A lone histidine sat in a loop at one edge of the site, beside strands in which hydrophobic side chains alternated with serines and aspartates. The target was a cupin domain-containing protein from Myxococcia, possibly a single domain of it, and the binder was a 118-residue nanobody. The structures and every shift in binding were computed, and none was checked by experiment.

Target sequence: MADGGSDKPGESRGALGPIATKVLYEDERVRIWDQLIEPGETTGPHHHALPYALVTVEGAPLDVIPVEGFPMMHGSETLSVDLPDRTASVLEAGSYEDARNTGDRPYRAILVEFKQAAQADA

Starting nanobody: QVQLVQSGGGLVQAGGSLRLSCAASVRISVNMSMGWYRQAPGKQRELVADIETDDIRVYADSGKGRFTISRDNAKNTVYLQMNRLKPEDTAVYYCHADDSIDSDQDAWGQGTQVTVSS

The predicted pose of the binder on its target:
């Protein structure tokens, strides 16, 4: 369980941090995050325990990096992801990953975690 | 059921370029990701590039900096531009589509051979 974890510096392996930078809002249905990744910086290793929407406000190329010692959703290879400004996607829970901004401008996004996404029977 | 029709493969000398096309039988929606995988003899099928919602693009390391994926929604077609081709790019390339809302819409193209001679 990495959601809401502390920002512990110095431990990269076996220590999972939050999925993004700061919680903006939370209730019984959703948790909404601000995310800022400066050029050359990473999120730190984390786990997406909930399905979520990723809304990129200011895009950047990111490397999505496997986290050693934890299950991987996709193989063991780093993927290069180009995220344009003002895009959105919905992603499934389960991934253990780190993400590095490989561009020369800040990456900024909003993440919306869905606490009830497993129930599709409205 | 989505059907994918590929075109554009062939034989090319190292350093050359090819453009692969994949036309979908249904309108490409914002919920549909499409991409390219390849399989060389004796290897497992591996991701090459994927284009997801809108213009989010994902690239595996093998073609990073040389391959560009794009989508033309008006033509229901996804393209893979492959530049500076190397003999190790020789493989059968498969188009793949997946609908994030309906997981039963997973589909593969017929495959197209790309052969890069030295």
């Amino acid at each position: 369980m990495a959601d809401g974890g502390s920002d512990k510096p110095g431990e990269s392996r076996g220590a999972l941090g939050p999925i993004a930078t700061k919680v903006l809002y939370e209730d019984e249905r959703v948790r909404i995050w601000d995310q800022l990744i400066e050029p050359g910086e990473t999120t730190g290793p984390h786990h997406h325990a909930l399905p979520y929407a990723l809304v990129t406000v200011e895009g950047a190329p990111l490397d999505v990096i496997p986290v050693e010692g934890f299950p991987m959703m996709h193989g063991s290879e780093t993927l290069s992801v180009d995220l344009p400004d003002r895009t959105a996607s919905v992603l499934e829970a389960g991934s253990y990953e780190d993400a590095r901004n490989t561009g020369d401008r800040p990456y900024r996004a909003i993440l919306v975690e869905f606490k009830q996404a497993a129930q599709a029977d409205a | 059921q989505v059907q994918l029709v590929q075109s554009g493969g062939g034989l090319v000398q190292a350093g050359g370029s090819l453009r692969l096309s994949c036309a979908a039988s249904v309108r490409i929606s914002v919920n549909m990701s499409m991409g390219w995988y390849r399989q060389a003899p004796g290897k497992q099928r591996e991701l090459v590039a994927d284009i997801e919602t809108d213009d989010i693009r994902v690239y595996a390391d093998s073609g990073k900096g040389r391959f560009t994926i794009s989508r033309d929604n008006a033509k229901n077609t996804v393209y893979l531009q492959m530049n500076r081709l190397k003999p190790e790019d020789t493989a059968v390339y498969y188009c793949h589509a997946d609908d994030s809302i309906d997981s039963d819409q997973d589909a593969w193209g017929q495959g197209t051979q790309v052969t890069v001679s030295s």

Numbering is sequential along each chain and follows no antibody scheme. All substitutions were in the binder, and each mutant was built on and compared with the current lead, initially the starting nanobody. That design met the target mainly through CDR2, while its framework Lys64 formed a salt bridge with target Asp63.

## Mutant 1

V58Y and Y59S changed adjacent CDR2 residues. Val58 had rested against target Leu79 and Val81, and Tyr59 had made a backbone-to-backbone hydrogen bond with target Ser80. The sequence containing both was predicted to bind far more loosely. No reliable pose emerged. Tyrosine may have been too large for the valine's place, though losing the ring at 59 could also have mattered.

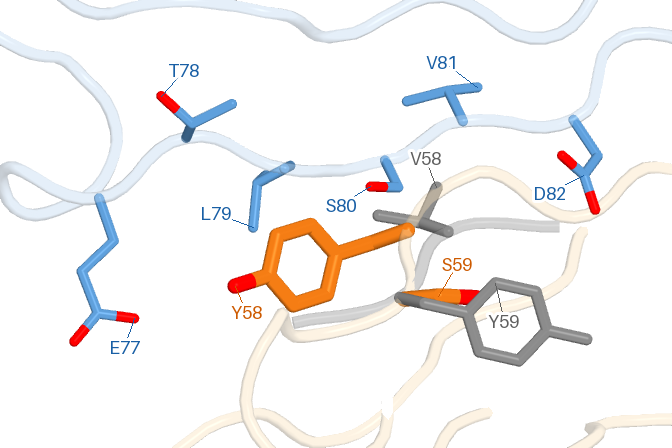
V58Y and Y59S laid onto the earlier pose near target Leu79, Ser80 and Val81, with old side chains gray, new ones orange and target residues blue. The close-ups each come from a single predicted structure, whose polar contacts are dashed; a bond that most other predictions lack is treated as absent in the text.

## Mutant 2

E52L, V58N and Y59R altered the same pair along with CDR2 Glu52, which had no steady partner. Under these substitutions, predicted affinity fell steeply. The binder could not be placed with confidence. Asparagine would have put a polar amide against two hydrophobic target side chains, a plausible cost that could not be separated from the other changes.

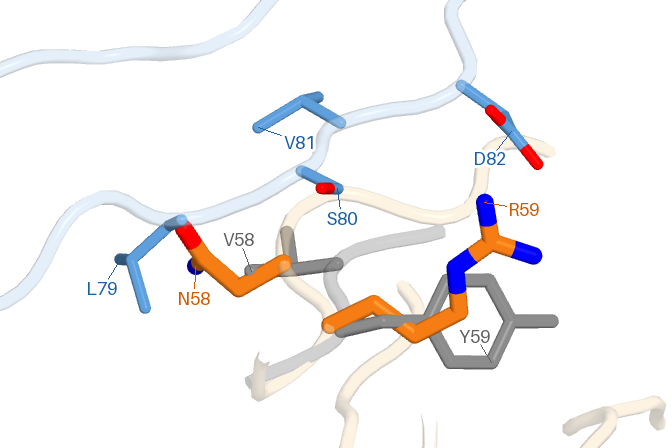
V58N and Y59R laid onto the earlier pose beside target Leu79 through Asp82.

## Mutant 3

V58I lengthened the side chain facing target Leu79 and Val81, and S100P replaced a CDR3 serine with no lasting contact. The result was a tighter predicted binder and became the current lead. Ile58 kept both partners, while Pro100 found none. Isoleucine may have filled the hydrophobic patch better, or proline may have stiffened the loop.

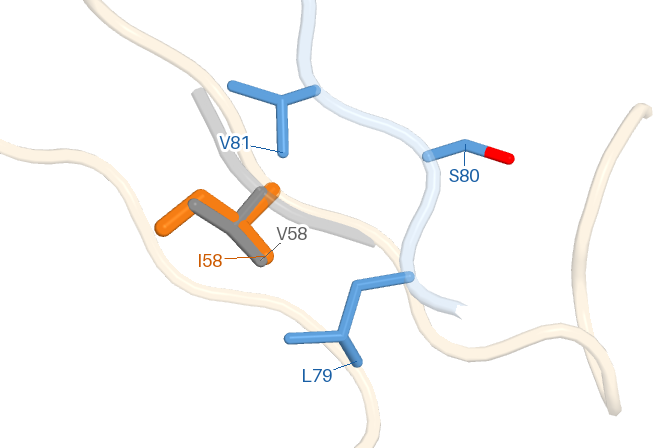
V58I with target Leu79, Ser80 and Val81.

## Mutant 4

T53V changed a CDR2 threonine that grazed target Ala88, and Y59G removed the side chain from the residue paired with target Ser80. Once they were introduced, the binder became much weaker in the prediction. Its pose was uncertain. Glycine can still form backbone hydrogen bonds, but its flexibility may have loosened the pairing.

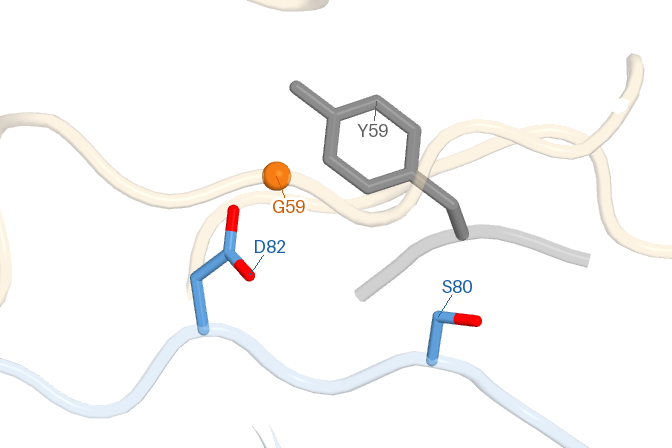
Y59G laid onto the earlier pose near target Ser80 and Asp82.

## Mutant 5

D54Y, I56K and R57M rewrote the middle of CDR2. Asp54 had leaned on target Thr87, Ile56 on target Leu83 and Thr87, and Arg57 had bonded backbone to backbone with target Asp82. Swapping in all three was predicted to leave a far weaker binder. No dependable complex resulted, perhaps because charged lysine was a poor partner for Leu83.

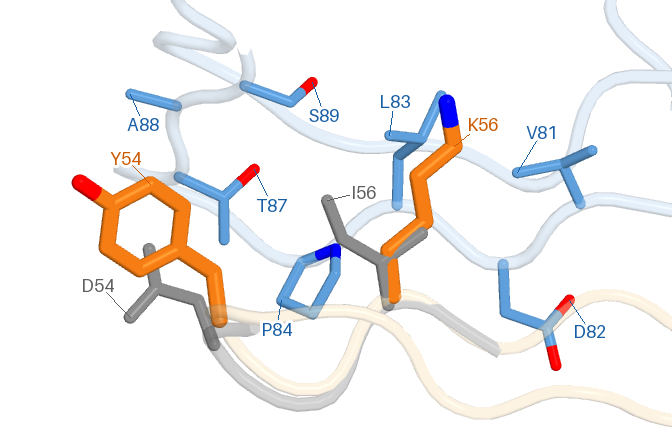
D54Y and I56K laid onto the earlier pose near target Leu83 and Thr87.

## Mutant 6

D54T and I56Y replaced the two residues resting on target Thr87, of which Ile56 also met target Leu83. This sequence was expected to bind far more loosely. Its placement was unresolved. With Arg57 intact, the cost lay in this pair, possibly in an aromatic ring crowding the space that isoleucine had occupied.

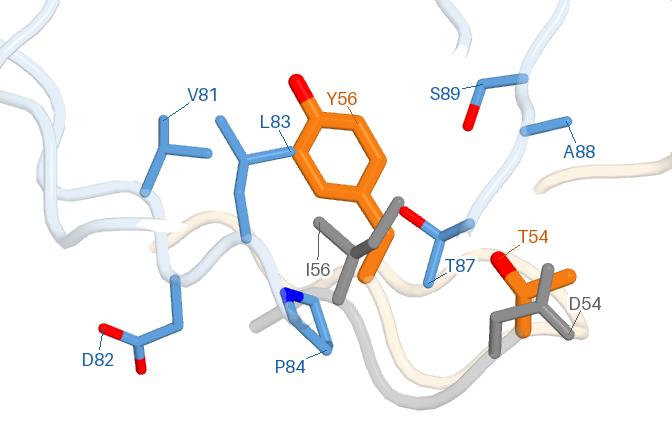
D54T and I56Y near target Leu83, Pro84 and Thr87.

## Mutant 7

D54V, I56L, R57G and Y59F changed the contacts with target Leu83 and Thr87 and both residues bonded to the target backbone, at Asp82 and Ser80. Computed affinity dropped sharply, and no trustworthy pose remained. Leucine and phenylalanine were conservative choices, but they could not be judged apart from Val54 and a glycine that may have slackened the strand.

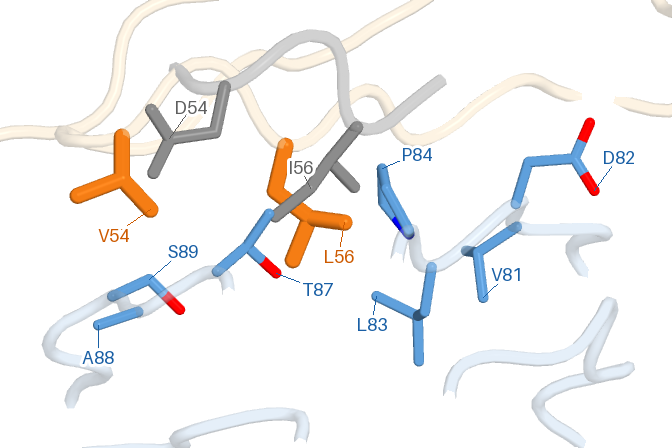
D54V and I56L near target Val81, Leu83 and Thr87.

## Mutant 8

T53I, D55G and Y59A were evaluated together. Thr53 had brushed target Ala88, Asp55 had brushed target Asp82 and Pro84, and Tyr59 had paired with target Ser80. The mutant was a much looser predicted binder than the current lead. It had no well-defined pose. Trimming two side chains may have cost CDR2 its shape.

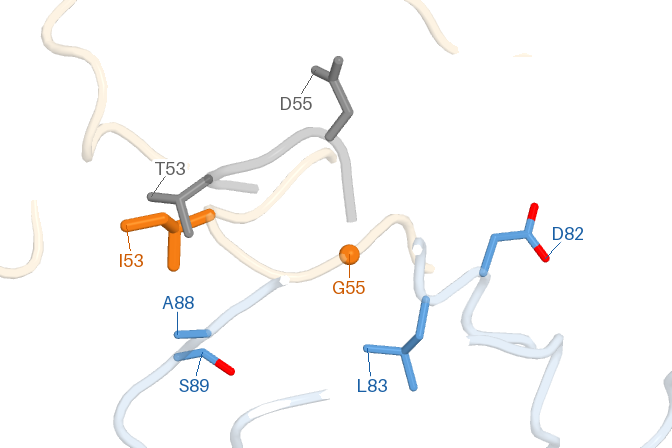
T53I and D55G laid onto the earlier pose near target Asp82, Leu83, Ala88 and Ser89.

## Mutant 9

D54I, I56T and Y59S replaced the residues that met target Thr87, Leu83 and Ser80. With these introduced, modelled binding became far weaker. The complex was again uncertain. Threonine kept isoleucine's branching but offered Leu83 less hydrophobic surface, one possible cause among the three changes.

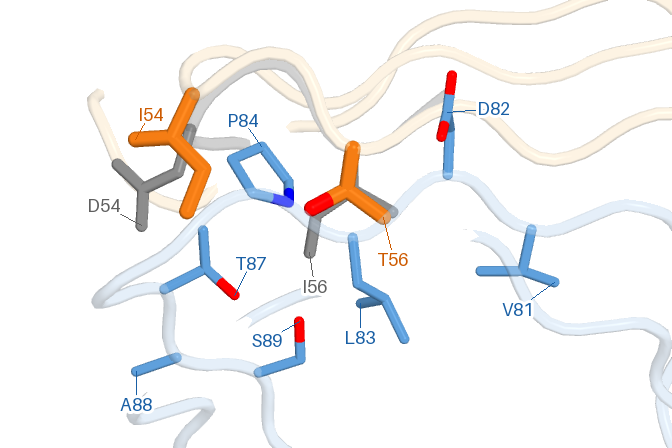
D54I and I56T near target Leu83, Pro84 and Thr87.

## Mutant 10

S33R in CDR1, E52L and D55E in CDR2, and I101L in CDR3 changed residues that were hardly engaged. Only Asp55 had even a light contact, with target Asp82 and Pro84. Swapping them in left a stronger predicted binder, which became the current lead.

Leu52 now lay against target Ser89 and Leu91, and Glu55 reached target Thr87. Arg33 skimmed target His74 and Leu91, and Leu101 skimmed target Val90. In the framework, Tyr37 gained a hydrogen bond to target His74, while Glu46 met target Gly75 and bonded to the backbone of target Ser76. In exchange, Asp54 and Ile56 let go of Thr87, and Arg57 lost its bond to Asp82. Replacing a charge with leucine beside Leu91 plausibly helped, although E52L was not isolated and had not rescued mutant 2.

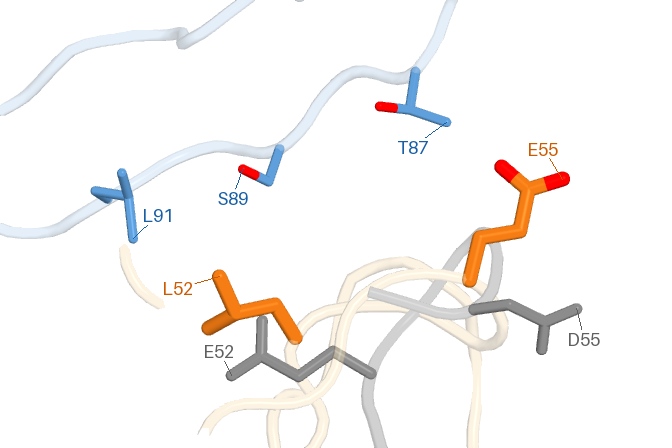
E52L and D55E with target Thr87, Ser89 and Leu91.

## Mutant 11

M32L changed a CDR1 residue with no steady contact, and E55D shortened the side chain on target Thr87. In CDR3, D98L removed an acid near target Glu92, and L101G removed a light touch on target Val90. This sequence was predicted to bind far more loosely.

Leu32, Leu98 and Gly101 had no stable partners, and Asp55 only grazed target Asp82 and Pro84. The earlier contacts of Asp54, Ile56 and Arg57 returned, while the new ones of Tyr37 and Glu46 vanished. The binder seemed to have slipped back to its former seating, and any benefit from removing the acid was outweighed.

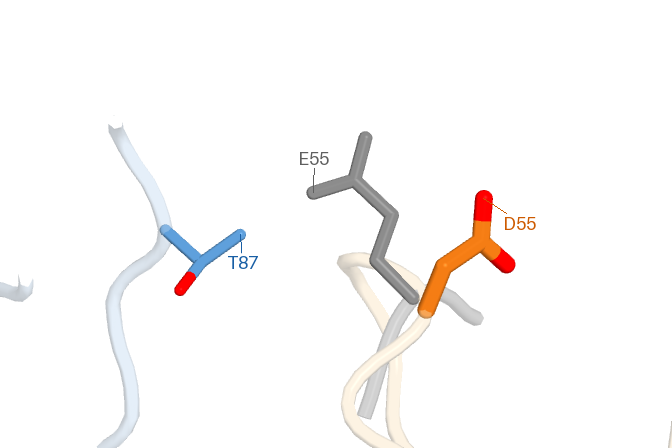
E55D with target Thr87.

## Mutant 12

L52Y enlarged the residue lying on target Ser89 and Leu91, and Y59R replaced the partner of target Ser80. Under this pair, predicted affinity moved far downward. No convincing pose was found. A ring at 52 may have been too bulky, but Y59R had also been present in mutant 2 and was equally suspect.

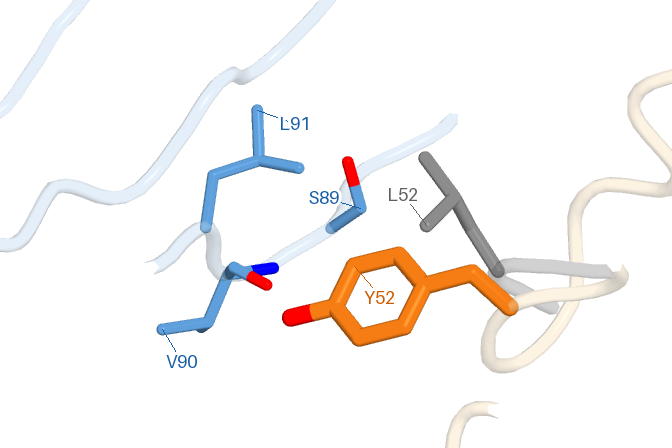
L52Y laid onto the earlier pose near target Ser89, Val90 and Leu91.

## Mutant 13

R33D reversed a charge that skimmed target His74 and Leu91. It came with L52F, at the contact with target Ser89 and Leu91, E55R at target Thr87, and Y59W at target Ser80. The resulting binder was computed to be much looser than the current lead. It could not be positioned reliably, leaving two charge reversals and two larger side chains as candidate causes.

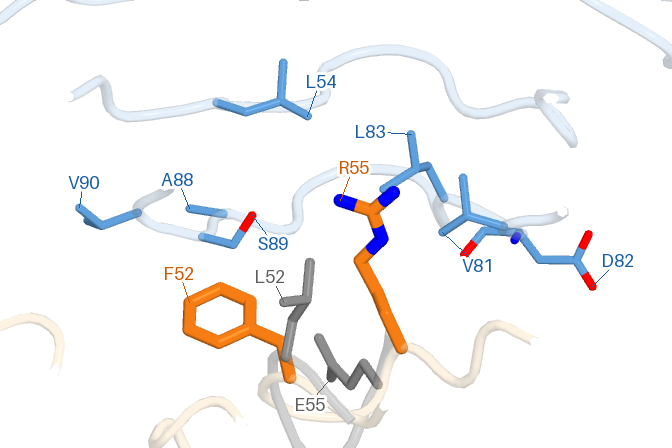
L52F and E55R laid onto the earlier pose near target Leu83, Ala88, Ser89 and Val90.

## Mutant 14

L52M and E55V changed the contacts with target Ser89, Leu91 and Thr87. D98R reversed the charge near target Glu92, and L101W enlarged the residue grazing target Val90. Once they were introduced, predicted binding was about the same, and the current lead stayed.

Arg98 formed a salt bridge with Glu92, and Trp101 spread over target Pro51, Val90 and Phe114. However, Met52 held only Leu91, and Val55 merely brushed target Pro84 and Thr87. Gains in CDR3 may have offset losses in CDR2.

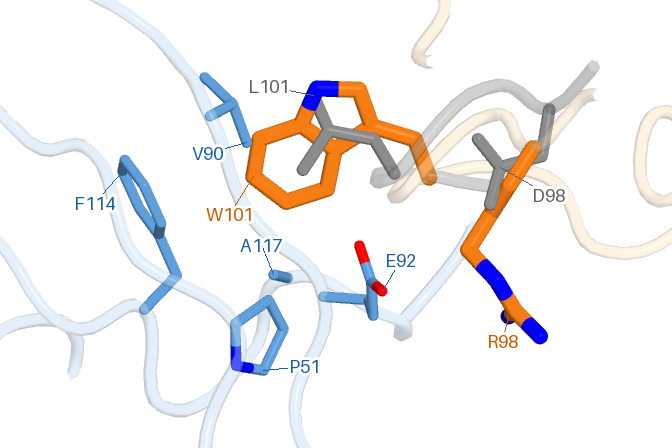
D98R and L101W with target Pro51, Val90, Glu92 and Phe114.

## Mutant 15

L52S, E55F, R57M and Y59T all fell in CDR2. Leu52 had met target Ser89 and Leu91, Glu55 target Thr87, and Tyr59 target Ser80, while Arg57 lay loosely along target Ser80 to Asp82. The swap was expected to leave a far weaker binder.

Ser52 lost its partners, Phe55 only grazed target Asp82 and Pro84, and the Tyr37 and Glu46 contacts with the His74 loop disappeared. Thr59 kept the backbone bond, Met57 restored the one to Asp82, and Lys64 bridged to target Asp63. Those polar links apparently could not replace the lost packing and framework contacts.

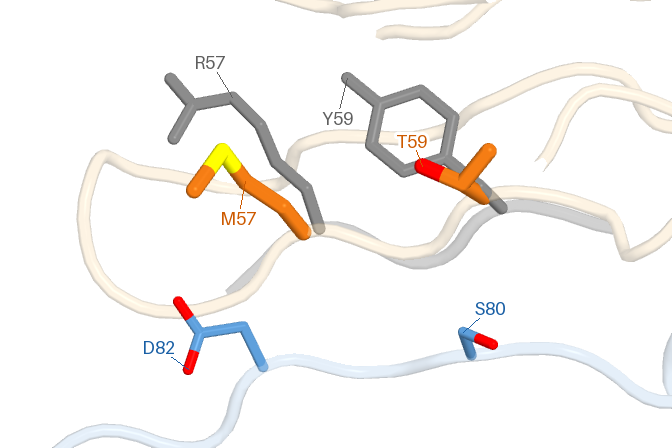
R57M and Y59T with target Ser80 and Asp82.

## Mutant 16

R33L and T53V changed residues in slight contact, Arg33 with target His74 and Leu91, and Thr53 with target Ala88 and Ser89. E55W and I56L changed those resting on target Thr87 and Leu83, respectively. The sequence containing all four bound far more loosely in the model. No credible pose resulted, so contacts could not identify the cause, but the loss occurred with Tyr59 intact.

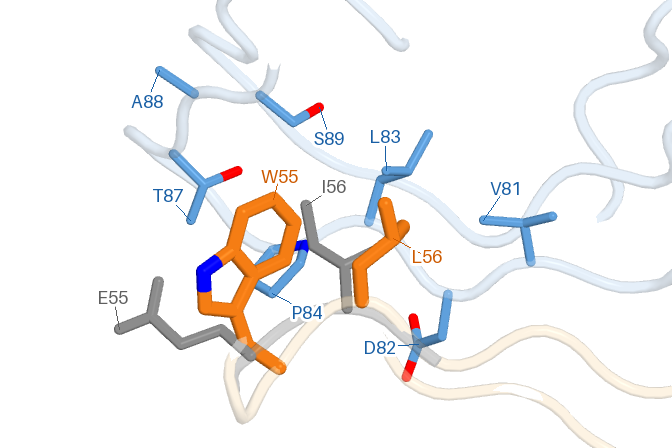
E55W and I56L near target Leu83, Pro84 and Thr87.

## Mutant 17

S29N changed a CDR1 serine without steady contacts, R57K the residue lying loosely along target Ser80 to Asp82, and D98M the acid near target Glu92. Under these substitutions, predicted affinity rose, and the mutant became the current lead.

Asn29 remained free, and Lys57 behaved much like the arginine. Met98 and Pro100 settled against Glu92, and Arg33 formed a salt bridge with it. Removing a like charge probably let these residues close in, though removal had not sufficed in mutant 11, and the other two substitutions may have contributed.

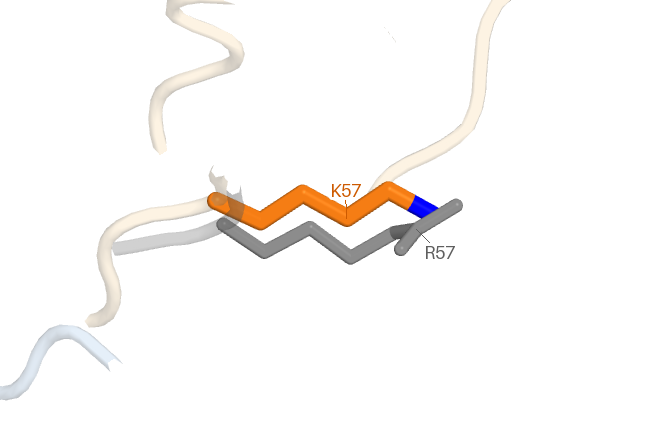
R57K, with no target residue close enough to be drawn.

## Mutant 18

L52T and Y59L replaced the partners of target Ser89, Leu91 and Ser80. M98H changed the residue on target Glu92, and P100H the proline that by now covered target Val90, Leu91 and Glu92. This mutant was a looser predicted binder than the current lead.

Thr52 and His98 had no steady contacts, and His100 only skimmed Val90. The Arg33 salt bridge and the Tyr37 bond to target His74 were lost. Leu59 kept the backbone bond, and Lys57 and Lys64 gained links to target Asp82 and Asp63, respectively. As in mutant 15, these seemed poor compensation for lost packing around Leu91.

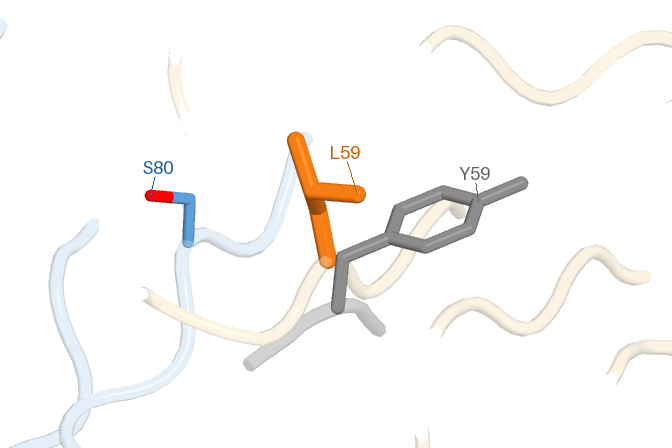
Y59L with target Ser80.

## Mutant 19

L52Y, Y59Q and P100Y changed the residues facing target Ser80 and the stretch from target Ser89 to Glu92. Once they were introduced, the binder became far weaker by prediction. Its pose could not be established. Two new rings may have crowded the surface around Leu91, although Tyr59 had also been lost.

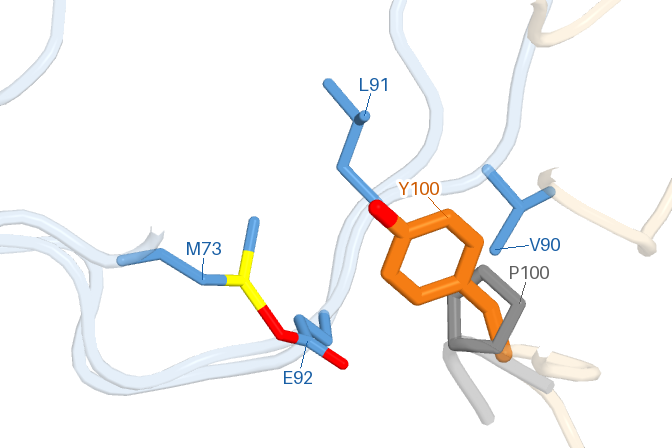
P100Y near target Met73, Val90, Leu91 and Glu92.

## What the predictions favored

Mutant 17 was the best design, with a confidently modelled interface and far better predicted binding than the start. It carried S29N, S33R, E52L, D55E, R57K, V58I, D98M, S100P and I101L.

Final nanobody: QVQLVQSGGGLVQAGGSLRLSCAASVRINVNMRMGWYRQAPGKQRELVADILTDEIKIYADSGKGRFTISRDNAKNTVYLQMNRLKPEDTAVYYCHAMDPLDSDQDAWGQGTQVTVSS

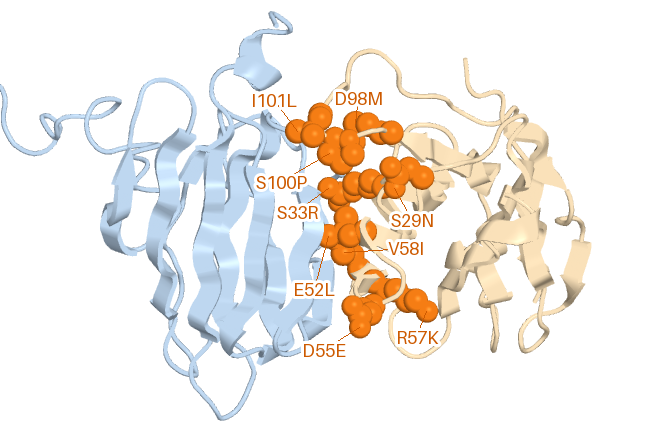
The final complex, with the target pale blue, the binder pale orange and side chains differing from the start as orange spheres.

The predictions favored medium-sized aliphatic side chains along the target's strands: binder Ile58 on Leu79 and Val81, Ile56 on Leu83 and Thr87, and Leu52 on Ser89 and Leu91. Binder Thr53 and Glu55 added contacts with Ser89 and Thr87. Tyr59 paired with the backbone of target Ser80. That bond did not require tyrosine, yet every mutant replacing it fared worse, always alongside other substitutions.

Around target Glu92, the favored arrangement was a positive charge at binder position 33, uncharged methionine at 98 and compact proline at 100. Binder Leu101 finally rested on target Pro51, Val90 and Phe114, a patch that also accommodated tryptophan. The framework carried the other edge, where binder Tyr37, Glu46 and Leu47 held target His74 through Ser76, and binder Ala60, Asp61, Ser62 and Lys64 met target Glu77, Thr78 and Ser80.

The predictions argued against an acid facing Glu92, aromatic or small polar residues at 52, glycine in CDR2, and replacing Ile56 or Tyr59. Because no substitution was tested alone, these preferences remained inferences from combinations.